# Editing a nanobody against a VRR-NUC domain-containing protein

The target is a VRR-NUC domain-containing protein: MALPGGKAISTVRINMAEPIIRESKVEKRCCEYAQGRGWWVSKFTAPGKKAVPDRVLIRGGIVLFIEFKRPGEEPTAQQYHRHKEMRKAGANVTWVDNFADFKNYIIAFE

The starting nanobody, numbered sequentially along its chain: DVQLQESGGGLVQAGGSLRLSCAASGSISSFDFMGWWRQAPGKEREFVARIKSGGSTLLADSVKGRFTISIDSAENTLALQMNRLKPEDTAVYYCFAYDYHSYWGQGTQVTVSS

This is the structural model for those sequences.
Amino acid sequence: MALPGGKAISTVRINMAEPIIRESKVEKRCCEYAQGRGWWVSKFTAPGKKAVPDRVLIRGGIVLFIEFKRPGEEPTAQQYHRHKEMRKAGANVTWVDNFADFKNYIIAFE
Amino acid sequence: DVQLQESGGGLVQAGGSLRLSCAASGSISSFDFMGWWRQAPGKEREFVARIKSGGSTLLADSVKGRFTISIDSAENTLALQMNRLKPEDTAVYYCFAYDYHSYWGQGTQVTVSS
Repeated sequence: MALPGGKAISTVRINMAEPIIRESKVEKRCCEYAQGRGWWVSKFTAPGKKAVPDRVLIRGGIVLFIEFKRPGEEPTAQQYHRHKEMRKAGANVTWVDNFADFKNYIIAFE
Repeated sequence: DVQLQESGGGLVQAGGSLRLSCAASGSISSFDFMGWWRQAPGKEREFVARIKSGGSTLLADSVKGRFTISIDSAENTLALQMNRLKPEDTAVYYCFAYDYHSYWGQGTQVTVSS
């Protein structure tokens, strides 16, 4: 069961997929929208590096890395640290917890 | 900790011009990009224009050829020059800045009368 208070925490494996499904819903809607606007969209992984953004989006030579969160949830400390490292290296990294902010962000790079 | 303050809005007749300014409390050069969004009553906030730290600009199709976005480094301000205004441009205009965190101004009203 997740503890109330802004983060989904489960101490029981009842519906362990529910927090993932909620993030997947925001992520899926955002990714479908981006694909419809001509962005190449893929999951992003970095073997040996924890807390990397969920997705990489590419269009017209622009590369964006995006972390998807449940509504009202912010990046974890590990994610914040990793995002800052990637941004220091020159990457475009953001996070979103809703579709409206996602739209505003990617349109600014089109 | 970053604050954005818009100015320059007002009432103008169709065909007229207005210049919006956005003052930032921190150095404008520290943002990945800045821009302008607008919101008309009953509508979603929509993109108008943005400028990246390297100077590259992007404008919405509905304002291309009429609006110009620029940065005044000496005054530490973002500007939006709006020419040949139409009633459809009536909206609250919001300054936006991004550096991993999103910062919005309070907005300034632009009203274009026919």

Every structure here, and every gain, loss or tie in binding, is computed rather than measured.

1. Predicted affinity after D32→N, in CDR1, turns out lower than that of the starting design. The aspartate forms a salt bridge with the target's R87, whereas the asparagine finds no lasting partner. The two side chains are nearly the same size, so the missing charge is the likely cause. D32 stays.

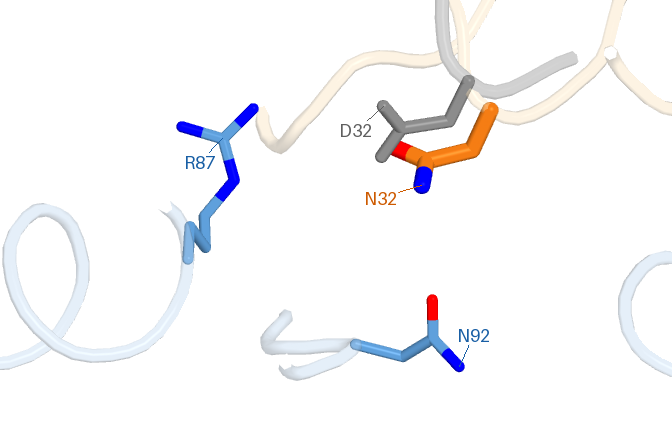
D32→N beside target R87 and N92, with the old side chain in gray, the new one in orange and target residues in blue. Each close-up shows one of several predicted models, with close polar atoms joined by dashes; some don't hold up in repeat predictions, and the text doesn't count them.

2. The bottom line on D99→N, in CDR3, is that modelled binding is essentially unaffected. D99 has a backbone hydrogen bond with target R87, while N99 only grazes that residue. This second acid's charge seems to matter little here, and the starting design is kept.

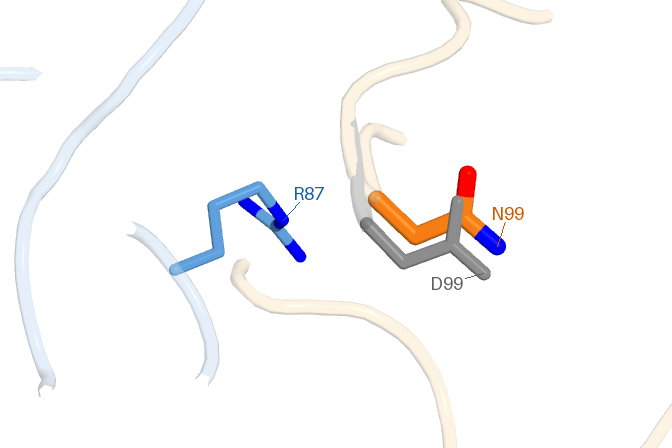
D99→N beside target R87.

3. With D32→E/F33→Y in CDR1, computed affinity decreases. E32 keeps the salt bridge to target R87, and Y33 still rests on target A108 and F109. The nanobody shifts, however, and although D99 gains a salt bridge to R87, W37 loses its hydrogen bond to target N104, and packing against target A108 and V93 thins. Two larger side chains may fit less comfortably, but their effects cannot be separated, and both are dropped.

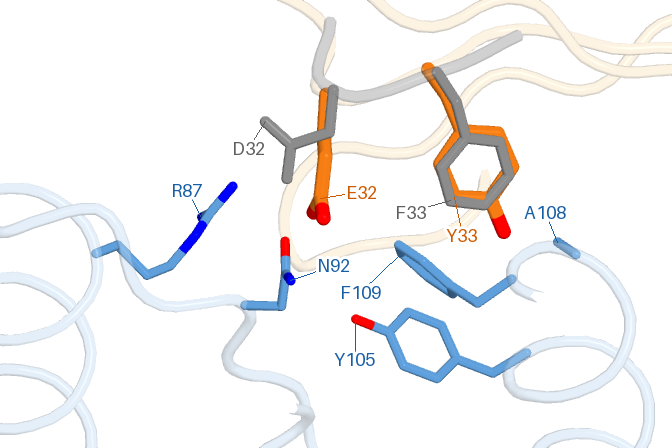
D32→E/F33→Y with target R87, N92, Y105, A108 and F109.

4. D32→Y is predicted to be detrimental to binding. The tyrosine lies against target F109, but the salt bridge to R87 is gone. An aromatic contact apparently does not repay the loss of the charge pair, so the aspartate remains.

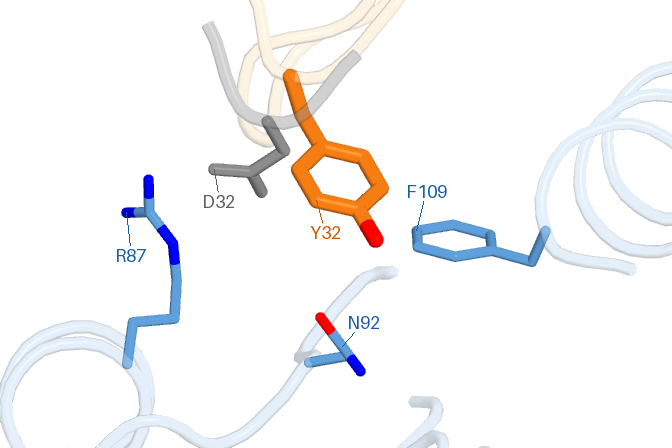
D32→Y with target R87, N92 and F109.

5. Modelled affinity after L58→M, in CDR2, comes out about the same. The leucine only brushes target I107 and E110, and the methionine settles against E110. A nonpolar chain probably has little to offer a glutamate, and the edit is not kept.

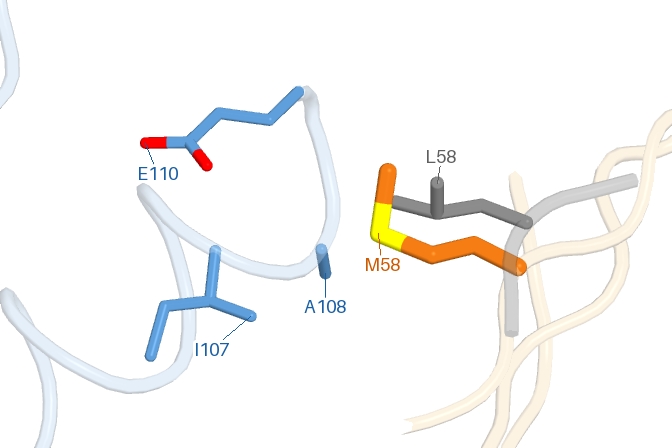
L58→M with target I107, A108 and E110.

6. For Y98→H, in CDR3, the prediction is improved binding. The histidine keeps the hydrogen bond to target T94 and the packing against Y105, but gives up the bond to the V93 backbone. The nanobody resettles, bringing F33 onto target Y105 and W37 onto target K103 and I107, while the D32 salt bridge and F33's contact with target F109 lapse. The smaller ring may allow a better overall fit that outweighs even that bridge. This becomes the best design so far.

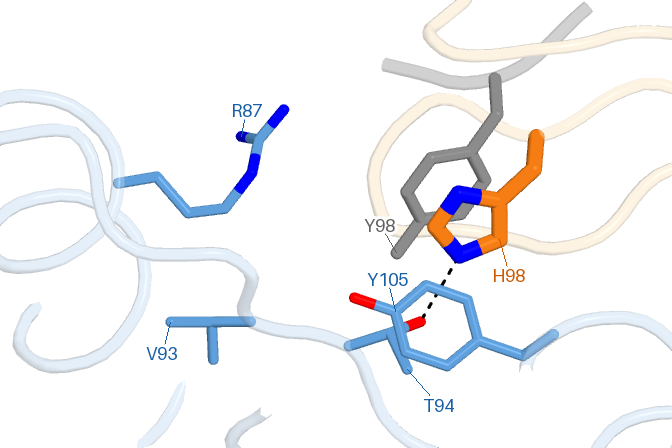
Y98→H with target R87, V93, T94 and Y105.

7. With Y100→M in CDR3, predicted affinity falls far below that of the best design so far. The tyrosine sits among target Y80, H83, R87, V93, T94 and W95, with a hydrogen bond to H83 and a backbone one to T94. Methionine reaches only the helical residues Y80, H83, K84 and R87, losing the strand contacts and both bonds as the pose moves. The D32 salt bridge returns, but a polar ring spanning helix and strand seems to be worth much more. Y100 stays.

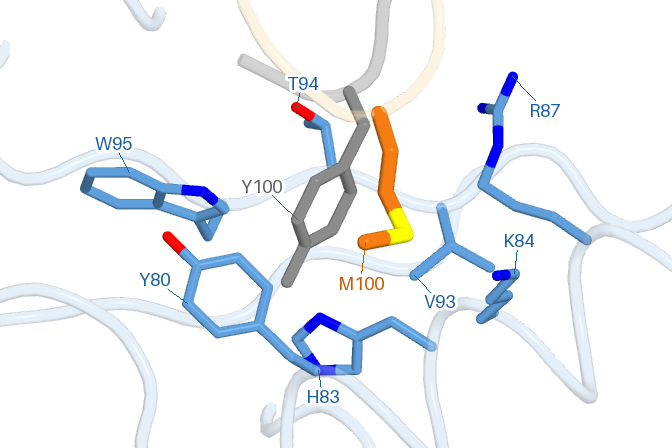
Y100→M with target Y80, H83, K84, R87, V93, T94 and W95.

8. Y100→H is expected to weaken binding. Histidine preserves much of the tyrosine's role, including the bond to target H83, and adds a backbone bond to W95, but it no longer packs against V93 or T94. The pose changes, and the nanobody's H101 loses its own bond to W95. The smaller ring probably underfills the site, and the tyrosine is retained.

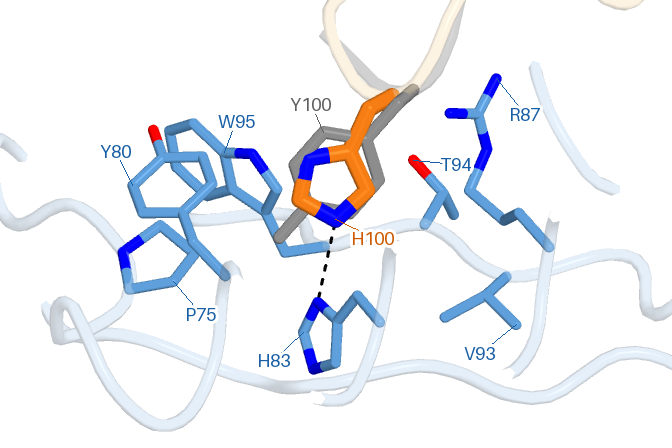
Y100→H with target P75, Y80, H83, R87, V93, T94 and W95.

9. Computed affinity following F33→I, in CDR1, turns out lower. The phenylalanine covers target Y105 and A108, whereas isoleucine meets A108 and F109. As the nanobody moves, W37 comes off target K103 and I107, and F96 off target N104. A branched side chain seems a poor substitute for the flat ring on this helix, so F33 stays.

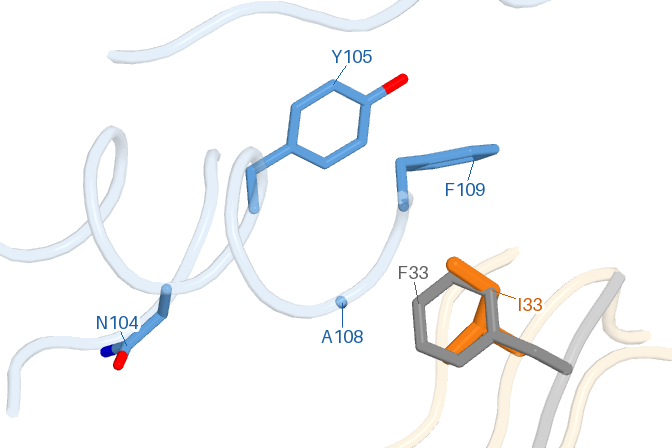
F33→I with target N104, Y105, A108 and F109.

10. The verdict on F33→W is poorer predicted binding. Tryptophan touches the same target residues, Y105 and A108, and the D32 salt bridge reappears, but W37 and F96 lose their packing against target K103 and N104, respectively. The contacts at position 33 do not explain the result, though the extra bulk may disturb the neighbours. The edit is discarded.

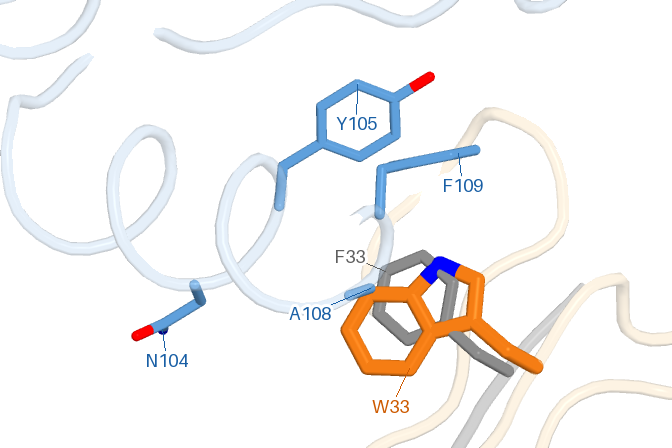
F33→W with target N104, Y105, A108 and F109.

11. With K52→F in CDR2, modelled affinity rises above that of the best design so far. The lysine's hydrogen bond to the backbone of target A108 gives way to packing against F109, plausibly burying nonpolar surface between the two rings. In the adjusted pose, D32 regains its salt bridge, F33 also reaches F109 and Y100 reaches target P75, at the cost of some packing on target K103 and N104. F52 is carried forward with H98.

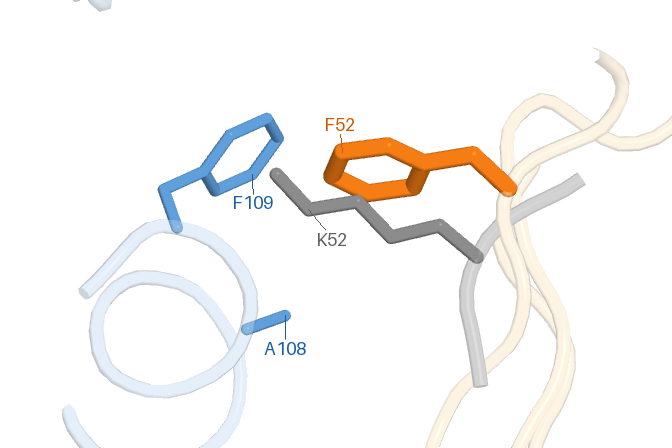
K52→F with target A108 and F109.

12. F52→G is predicted to be severely detrimental. With no side chain, the position loses target F109 and holds no other steady contact. Nothing else changes appreciably, which suggests that the ring's own packing matters a great deal. F52 stays.

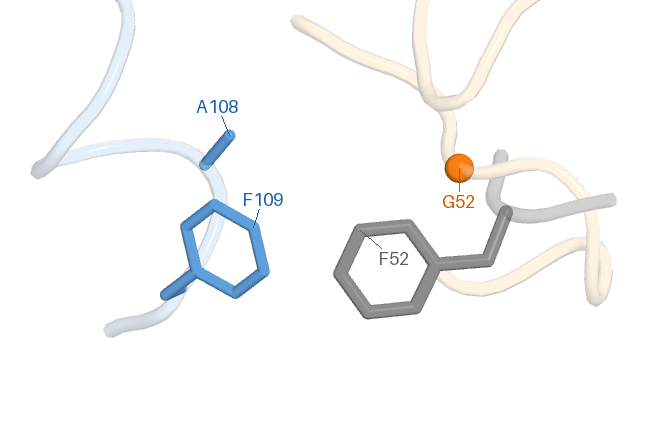
F52→G with target A108 and F109.

13. Predicted affinity after H98→Y/Y100→M, in CDR3, turns out far lower. Y98 still bonds to target T94 and rests on Y105, but M100 keeps only T94 and W95 from the tyrosine's broad set of contacts. The nanobody's H101 also loses its bond to target W95, and its W104 leaves target N104. Step 7 makes the methionine the main suspect, although this pair does not separate the two edits. Neither is kept.

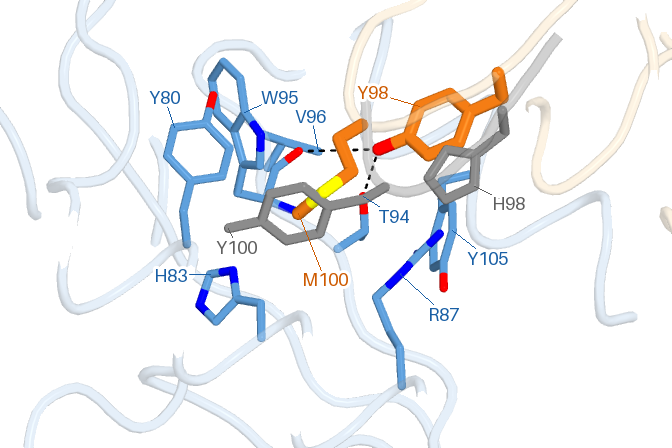
H98→Y/Y100→M with target Y80, H83, R87, T94, W95, V96 and Y105.

14. The bottom line on R50→K, in CDR2, is much poorer modelled binding. Lysine still lies against target A108 but lacks the arginine's hydrogen bond to that residue's backbone. Meanwhile F33 and F52 lose target F109, and F47 loses target I107. Since the charge is unchanged, it is probably the reach and bonding geometry of arginine that hold this aromatic patch in place. R50 remains.

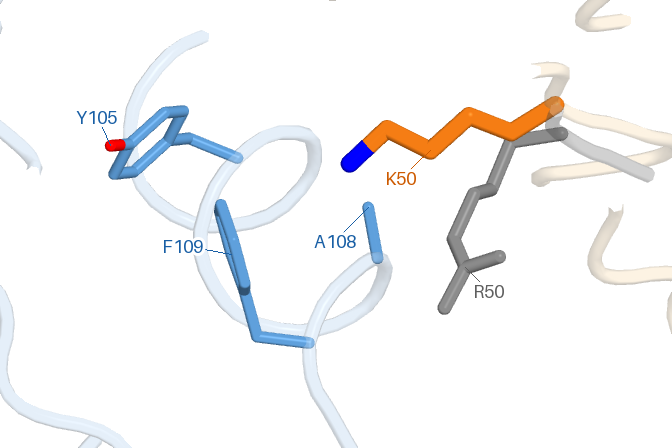
R50→K with target Y105, A108 and F109.

15. With L58→K/S102→N, in CDR2 and CDR3 respectively, computed affinity increases. Where leucine made only glancing contacts, K58 hydrogen-bonds to the backbone of target I107 and E110 and lies along E110. Lysine should suit this spot, since the end of a helix exposes backbone carbonyls. N102 just brushes target D101, where serine had no stable contact. The contacts point to the lysine, but neither edit is tested alone, and both are carried forward.

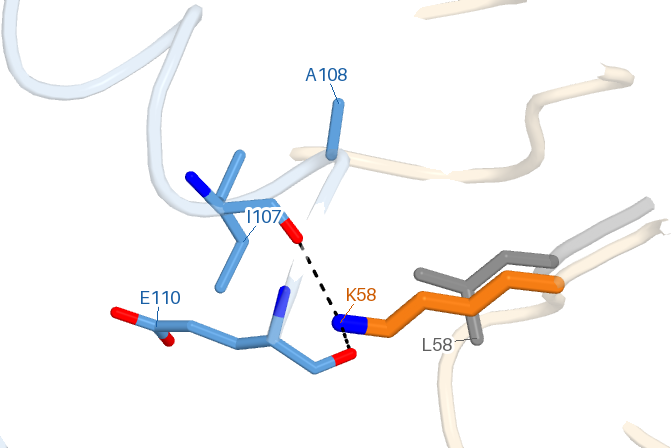
L58→K with target I107, A108 and E110.

16. K58→I is expected to harm binding relative to the best design so far. Isoleucine loses both backbone hydrogen bonds and only skims target A108 and E110. Because N102 is present in both designs, this supports a contribution from the lysine itself, whose amino group offers bonds that leucine, methionine and isoleucine cannot. K58 is kept.

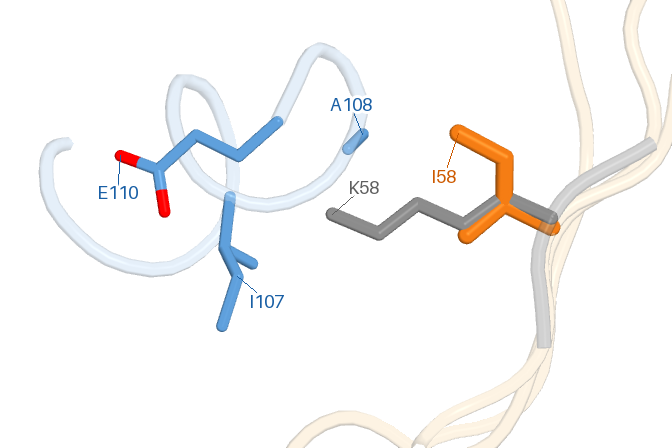
K58→I with target I107, A108 and E110.

The best design overall comes from step 15 and carries K52→F/L58→K/Y98→H/S102→N. It is predicted to bind far better than the starting nanobody, and its interface is modelled with confidence.

Its sequence: DVQLQESGGGLVQAGGSLRLSCAASGSISSFDFMGWWRQAPGKEREFVARIFSGGSTKLADSVKGRFTISIDSAENTLALQMNRLKPEDTAVYYCFAHDYHNYWGQGTQVTVSS

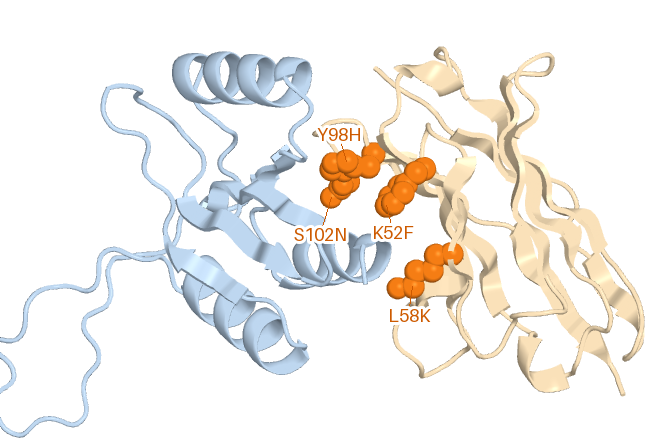
The final complex, with the target in pale blue, the nanobody in pale orange and the side chains that differ from the start as orange spheres.

The predictions favor a binder that engages two neighbouring patches of this target. On the first, formed by the helix bearing Y80, H83 and R87 and the strand from V93 to W95, the nanobody does best with a tyrosine at 100 to span both elements, a compact histidine at 98 to bond with target T94, and an aspartate at 32 to pair with target R87.

On the second, the target helix running through F109, they favor phenylalanines at nanobody positions 33 and 52, with an arginine at 50 and a lysine at 58 to hydrogen-bond to the target's backbone. The framework residues W37, E44 and F47 also contact this helix, though no edit tests them. Position 99 tolerates asparagine, and the value of N102 is unresolved.

The largest predicted losses come from methionine at 100, glycine at 52 and lysine at 50. Also disfavored are histidine at 100, a neutral residue at 32, a branched or bulkier side chain at 33, and a nonpolar one in place of K58.